# Mutational analysis of a minibinder against an NAD(P)-binding domain

The target was an NAD(P)-binding domain-containing protein from Bacillota.

Target sequence: MNKVGFIGLGIMGRPMVNNLLKNKFEVYINDINEQAVKEAVKNGGIEVSISDMAQKVDVIITMLPAAQHVYSVLRGEQGVFENAHEGLILADMSSIGPVDAKKIAEEAKKYSVYTLDAPVSGGEPGAINGTLSIMVGGEQKILDEVMPIFKS

Starting minibinder sequence: SSYYYDGAKAIVGLDENGDVESIEIVAEDENGNPLLTKEQEEELKEEMREMAEIYKRLSLIEAR

The two are predicted to dock like this:
Amino acid sequence: MNKVGFIGLGIMGRPMVNNLLKNKFEVYINDINEQAVKEAVKNGGIEVSISDMAQKVDVIITMLPAAQHVYSVLRGEQGVFENAHEGLILADMSSIGPVDAKKIAEEAKKYSVYTLDAPVSGGEPGAINGTLSIMVGGEQKILDEVMPIFKS
Amino acid sequence: SSYYYDGAKAIVGLDENGDVESIEIVAEDENGNPLLTKEQEEELKEEMREMAEIYKRLSLIEAR
């Protein structure tokens, strides 16, 4: 898998996109913040609508502040779910908690979309932690497919 | 947890019960050289297993 959609270009999303571009992934970008999008495009990202992203890419990563933001990009006529191709992988890296992650997984099944719940945490306590950790919920087969992206 | 390394990434796969199914450590410099010995990598994996157990217990409490 080489085509990666990325929704959410905040403090955490920007460096992740840059790393993906550095590692030669074809990165498709969407965010409501036009300045963040312009910067990502300058670095080699490809701006697309959410609906086009859902048709074109192998995996969509969401990195958004809260569950309501994740729902807003997934649901609706112009959202990920209604525009997804069969077999699309959604990896939500937002910190939304287990109840909302379960809801997203159940909704995704109706559209033949595979899901990973993959929140990112920084080190703890800060003085000794340089280790970034990703706790990934979802099928191991799907994690194995997305692993090169998480390793980036 | 006596060992921490700047620049390491841990990817922990959890099953549907929240138990650890896999652990992958990525610790390389900009040139692809390993940052950790095999022994250090195994120690970090064990620390991640302990962290995942704590995460699982806290998540079960919050889900109630």

All structures and binding effects were predicted rather than measured, and could be mistaken.

## 1. Ala8Leu

Applied to the starting design, which served as the first template, Ala8Leu was predicted to disfavor binding. Binder Ala8, in the first strand, had formed a backbone hydrogen bond with target Leu132, whereas the variant could not be placed reliably. Leucine retains the same backbone groups, so its bulk may have hindered the strand's approach.

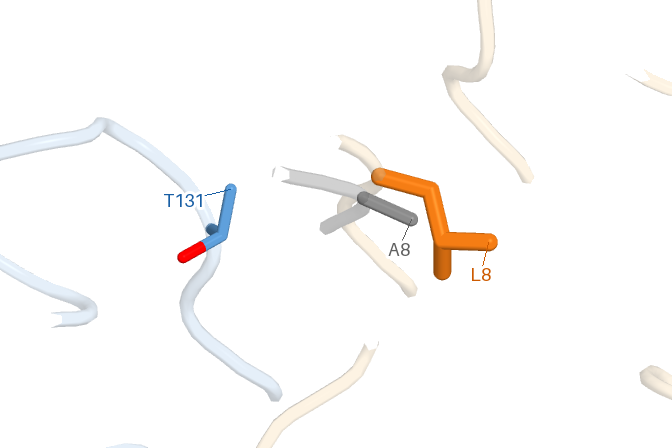
Ala8Leu beside target Thr131, with the old side chain in gray, the new in orange and target residues in blue. In every panel, a dashed line is a polar contact in that particular model; some don't hold up in repeat predictions, and the text doesn't count them.

## 2. Tyr5Asn, Ala10Arg and Leu14Asn

This design combined Tyr5Asn, Ala10Arg and Leu14Asn, and appeared in the model to impair binding. Binder loop residue Tyr5 had only grazed the target, but Ala10 had paired through its backbone with target Leu132 and Ile134, and Leu14 with target Val136. No dependable complex emerged, perhaps because polar side chains suited this hydrophobic stretch poorly.

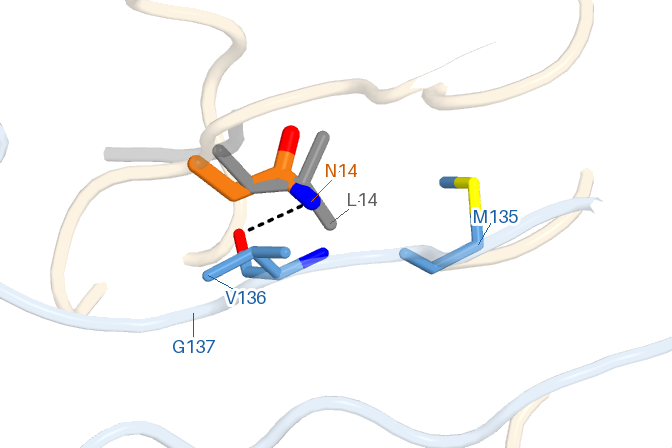
Leu14Asn with target Met135, Val136 and Gly137.

## 3. Tyr4Phe, Leu14Phe and Val26Met

The variant carrying Tyr4Phe, Leu14Phe and Val26Met was predicted to bind less tightly than the template. Binder Tyr4 had rested on target Ile128 and Asn129, Leu14 on target Met135 and Val136, and second-strand Val26 on target Lys151. All the replacements were hydrophobic, yet the binding mode became uncertain, suggesting that shape also mattered.

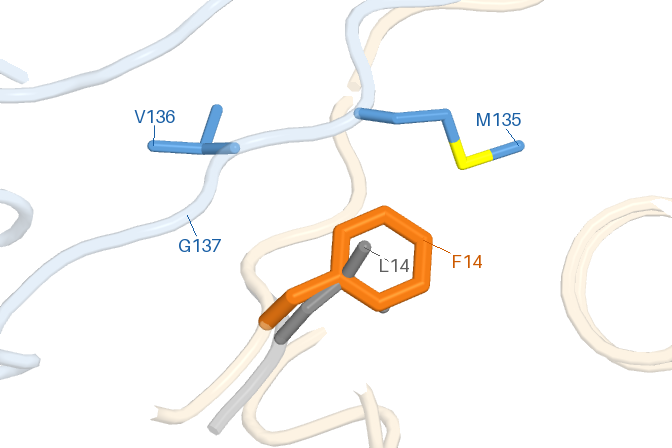
Leu14Phe, overlaid on the template pose, with target Met135, Val136 and Gly137.

## 4. Met51Arg

Introduced into the template, Met51Arg strongly favored predicted binding. Methionine at this position in the binder helix had simply lain against target Met135. Arginine kept that contact and added hydrogen bonds to target Ser133 and the backbone of target Thr131, while binder Met48 came to rest on Thr131. Arginine probably suited the site because its aliphatic stem could cover a nonpolar surface while its guanidinium group reached polar partners. This design became the template.

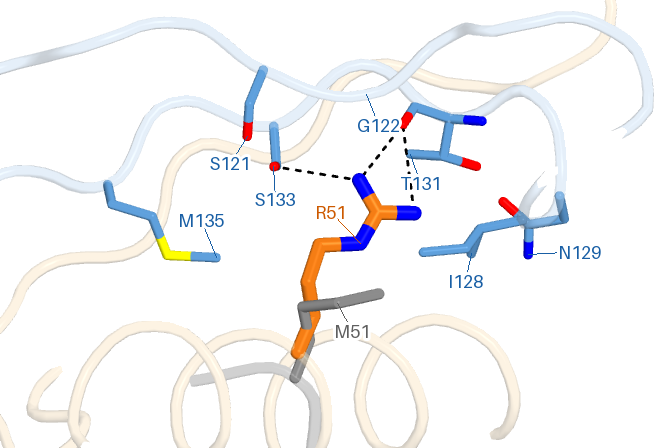
Met51Arg among target residues including Thr131, Ser133 and Met135.

## 5. Asp6Asn

Modeled alone, Asp6Asn appeared to impair binding. Binder loop residue Asp6 had brushed target Pro125 and Gly130, whereas asparagine made no persistent contact. The mutation removed a negative charge with little change in size, but such faint contacts did not readily explain the decline.

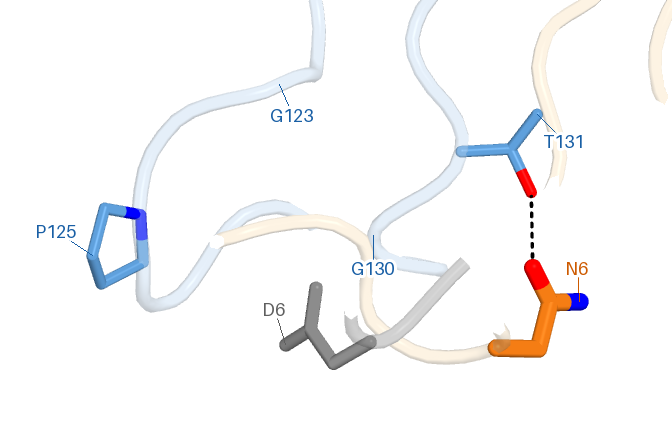
Asp6Asn near target Gly123, Pro125, Gly130 and Thr131.

## 6. Gly13Tyr and Glu21Tyr

With Gly13Tyr and Glu21Tyr, the complex was predicted to be much weaker than that of the template. Binder Gly13, in the first strand, had lightly touched target Val136, Gln140 and Leu143, and Glu21, in the second, had leaned on Gln140. The variant lacked a credible pose, possibly because the two rings competed for space near Gln140.

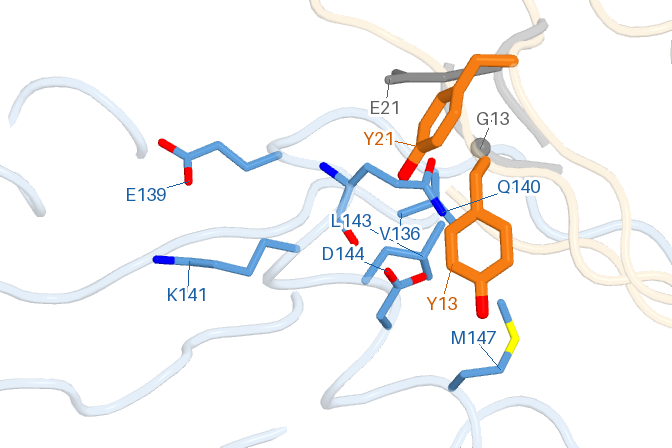
Gly13Tyr and Glu21Tyr, overlaid on the template pose, near target Val136, Gln140 and Leu143.

## 7. Ser1Leu, Asp6Thr and Gly7Leu

Together, Ser1Leu, Asp6Thr and Gly7Leu were computed to disfavor binding strongly. Of these binder loop residues, only Asp6 had made even marginal contact, yet docking became unreliable. Losing the flexibility of glycine or the charge of aspartate may have disturbed the loop leading into the first strand.

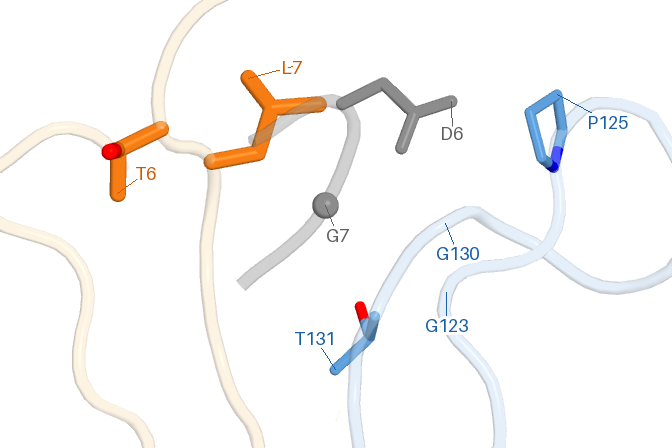
Gly7Leu and Asp6Thr, overlaid on the template pose, near target Pro125, Gly130 and Thr131.

## 8. Glu47Arg and Ala52Leu

The helix mutations Glu47Arg and Ala52Leu appeared to impair modeled binding severely. Binder Glu47 had skimmed target Asn129, while Ala52 had sat against target Met135. No convincing complex formed. Leucine may have overfilled the space beside Met135, although the charge reversal could also have contributed.

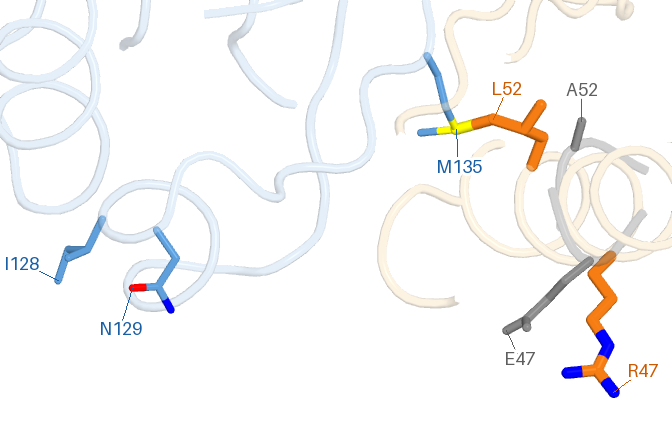
Ala52Leu and Glu47Arg with target Ile128, Asn129 and Met135.

## 9. Ile11Lys and Tyr55Trp

The variant bearing Ile11Lys and Tyr55Trp was expected to bind far less tightly than the template. Binder strand residue Ile11 had nestled against target Met147, Phe150 and Lys151, and helix residue Tyr55 against target Pro119 and Met135. Placement became uncertain, plausibly because lysine brought charge into a largely hydrophobic patch or because tryptophan needed more room.

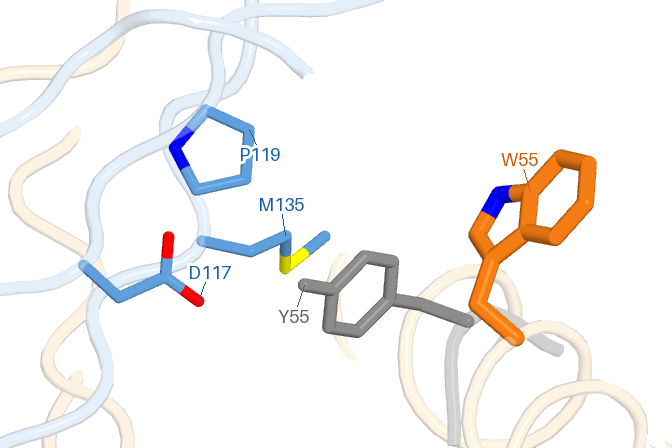
Tyr55Trp, overlaid on the template pose, with target Asp117, Pro119 and Met135.

## 10. Ser22Tyr, Val26Glu and Arg51Asn

Applied to the template, Ser22Tyr, Val26Glu and Arg51Asn strongly disfavored predicted binding. In the binder's second strand, Ser22 had hydrogen-bonded to target Gln140 and Val26 had contacted target Lys151. The variant had no well-defined pose. Asparagine was probably too short to reproduce the hydrogen bonds of binder Arg51, though its effect was not isolated.

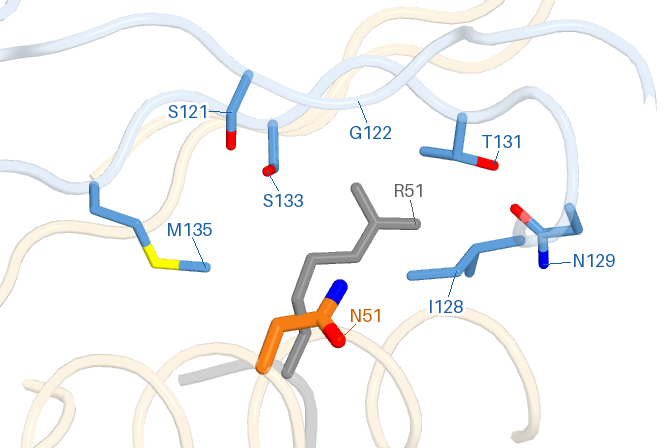
Arg51Asn, overlaid on the template pose, near target Thr131, Ser133 and Met135.

## 11. Glu21Asp and Glu62Ser

When Glu21Asp and Glu62Ser were modeled, they appeared to impair binding greatly. Binder Glu21 had lain against target Gln140, and Glu62, near the end of the helix, against target Pro98. The shorter replacements may have fallen short of these partners, and the binder could no longer be positioned with confidence.

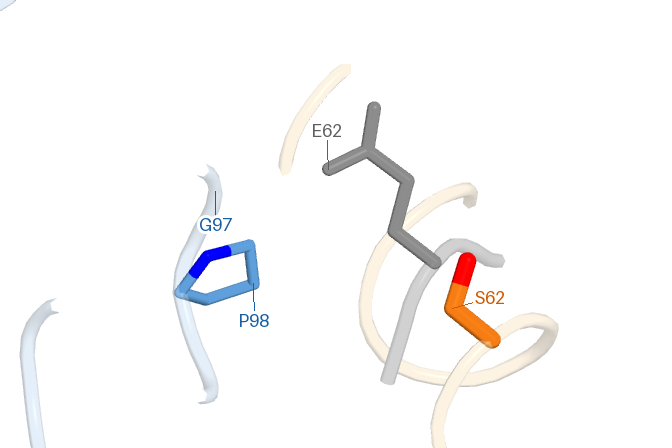
Glu62Ser beside target Gly97 and Pro98.

## 12. Gly7Ser and Leu14Gln

The complex with the Gly7Ser and Leu14Gln variant was predicted to be much weaker than the template's. Binder Gly7 had lacked lasting contacts, whereas Leu14 had covered target Met135 and Val136. No reliable arrangement was found. As in earlier designs, altering either the loop glycine or this strand leucine may have unsettled the strand pairing.

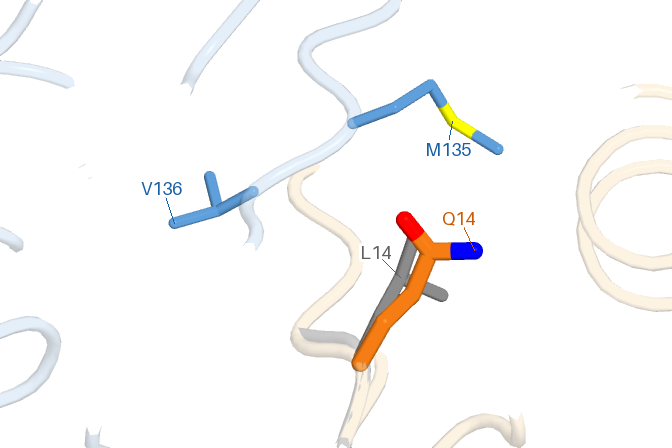
Leu14Gln with target Met135 and Val136.

## 13. Met48Gln

On its own, Met48Gln was approximately neutral for predicted binding. The binder helix exchanged the packing of methionine on target Thr131 for a hydrogen bond from glutamine to target Ser133. These interactions seemed of similar value, and the template was left unchanged.

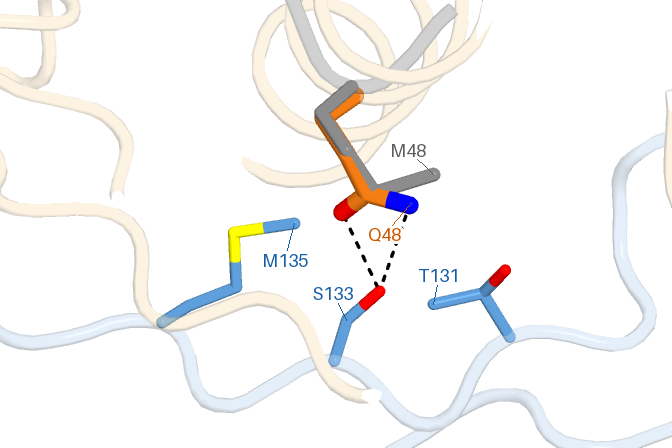
Met48Gln with target Thr131, Ser133 and Met135.

## 14. Gly13Phe, Met48Gln and Leu58Glu

This design joined Gly13Phe, Met48Gln and Leu58Glu, and appeared in the model to enhance binding. Where binder Gly13 had offered little surface, phenylalanine spread across target Val136, Gly138, Glu139, Gln140 and Leu143. Binder Gln48 again bonded to target Ser133, and helix position 58 had no steady contact before or after. Elsewhere, binder Ser59 gained contact with target Pro98, while binder Leu14 lost its side-chain packing and Ser22 its hydrogen bond to target Gln140.

Since Met48Gln alone had been neutral, the new ring was the likeliest contributor, although it was not tested separately. The earlier decline with tyrosine here might therefore have reflected its hydroxyl or the accompanying Glu21Tyr. All three mutations passed into the template.

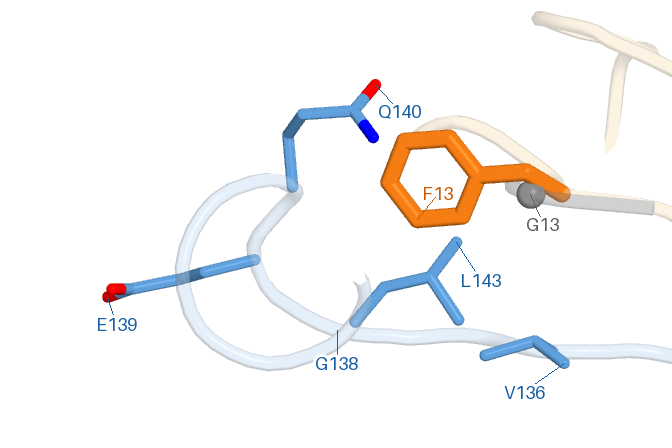
Gly13Phe with target Val136, Gly138, Glu139, Gln140 and Leu143.

## 15. Ser1Asp, Ile11Val and Gln48Arg

The variant with Ser1Asp, Ile11Val and Gln48Arg was computed to bind far less tightly than the template, and had no trustworthy pose. Binder Ser1 had made no steady contact. Valine may have underfilled the site of binder Ile11 beside target Met147 and Phe150, or Arg48 may have crowded and repelled binder Arg51 near target Ser133.

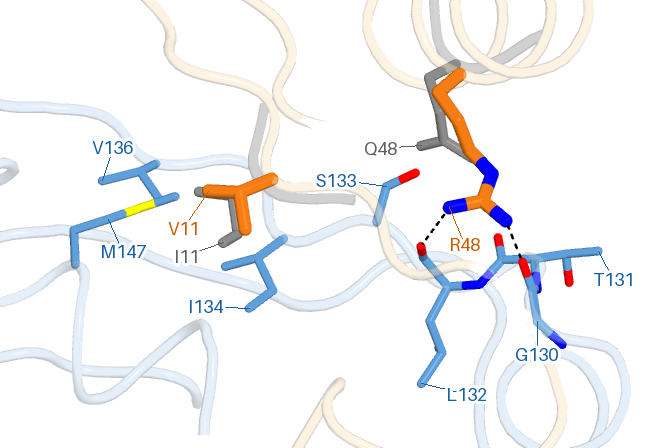
Ile11Val and Gln48Arg with target residues including Ser133, Ile134 and Met147.

## 16. Leu14His

As a single mutation of the template, Leu14His strongly disfavored predicted binding and left the pose unresolved. Binder Leu14 had by now retained only its backbone hydrogen bond to target Val136, which histidine could in principle also form. The contacts thus gave no explanation, although leucine may have supported the binder's own fold.

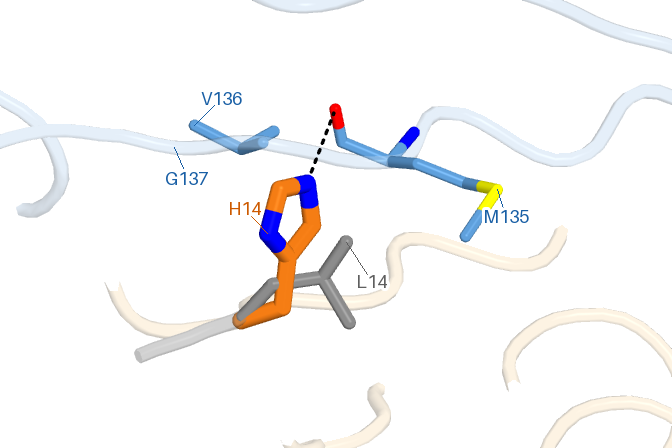
Leu14His with target Met135, Val136 and Gly137.

## 17. Tyr3His and Leu44Ser

Modeled together, Tyr3His and Leu44Ser appeared to impair binding severely. Binder loop residue Tyr3 had no stable partner on the target, but helix residue Leu44 had packed against target Thr131. The variant did not dock convincingly, perhaps because serine offered less nonpolar surface and favors helices less.

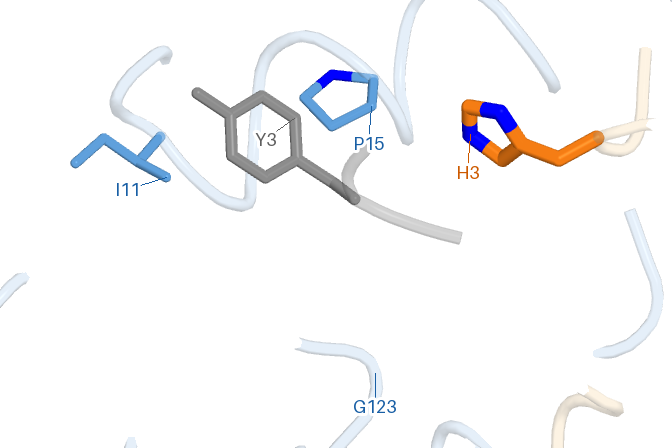
Tyr3His, overlaid on the template pose, with target Ile11, Pro15 and Gly123.

## 18. Ser1Asp, Leu44Phe and Arg51Tyr

The complex containing Ser1Asp, Leu44Phe and Arg51Tyr was predicted to be far weaker than the template's, and its geometry was uncertain. A rigid tyrosine probably could not replace the hydrogen bonds from binder Arg51 to target Thr131 and Ser133. Added bulk at binder position 44, also beside Thr131, or the new N-terminal charge may have contributed.

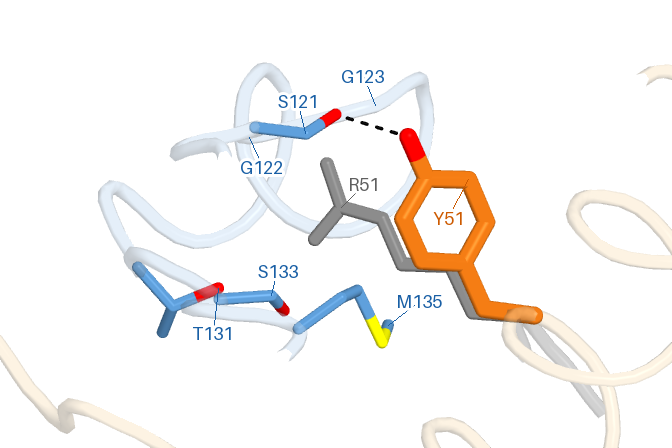
Arg51Tyr among target residues including Thr131, Ser133 and Met135.

## 19. Gly18Leu and Ser59Arg

Applied to the template, Gly18Leu and Ser59Arg favored predicted binding. Binder loop position 18 made no lasting contact with either side chain. In the helix, Arg59 preserved serine's contact with target Pro98 and added a salt bridge to target Asp117 and a hydrogen bond to the backbone of target Ile96. Binder Glu62 also regained contact with Pro98. Arginine's reach and charge probably explained the gain, though the mutations were not separated. Both were retained.

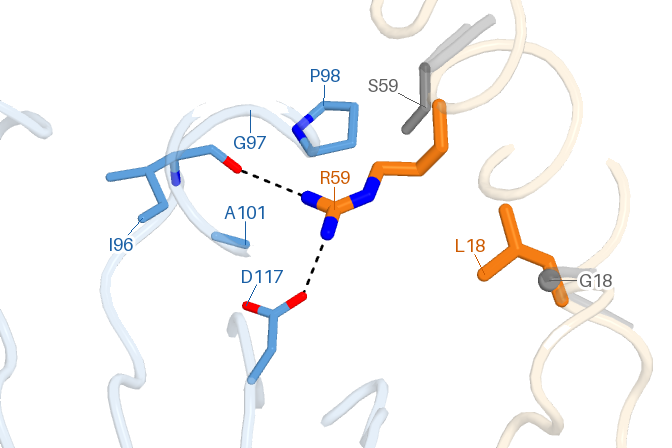
Ser59Arg and Gly18Leu, with target Ile96, Gly97, Pro98, Ala101 and Asp117.

## Requirements of the target

The best design overall carried Gly13Phe, Gly18Leu, Met48Gln, Met51Arg, Leu58Glu and Ser59Arg. It had a confidently modeled interface and far better predicted binding than the starting design.

Final minibinder sequence: SSYYYDGAKAIVFLDENLDVESIEIVAEDENGNPLLTKEQEEELKEEQRERAEIYKRERLIEAR

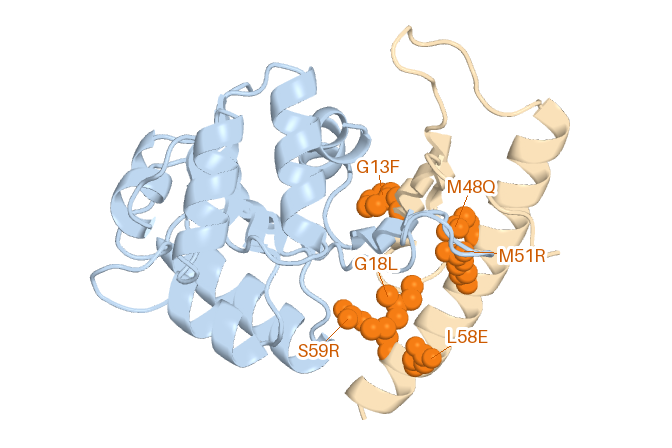
The final complex, with the target in pale blue, the binder in pale orange and side chains differing from the start as orange spheres.

The predictions favored a binder strand whose positions 8, 10, 12 and 14 paired with the backbone of target Leu132, Ile134 and Val136. Along this strand they supported a small residue at 8, leucine at 14, isoleucine at 11 against target Met147 and Phe150, and probably phenylalanine at 13 against target Val136 and Leu143. Binder Glu24 and Val26 engaged target Lys151 through charge and packing, respectively.

On the binder helix, the clearest preference was for arginine at 51, reaching target Thr131 and Ser133, followed by arginine at 59, facing target Asp117. Position 48 accepted methionine or glutamine, while Leu44, Ala52 and Tyr55 supplied packing against target Thr131, Met135 and Pro119.

The predictions argued against Ala8Leu, Leu14His and Asp6Asn individually. Less certainly, since the mutations came in combinations, they discouraged replacing binder Gly7, Ile11 or Arg51, enlarging Ala52 or Tyr55, and shortening Glu21 or Glu62.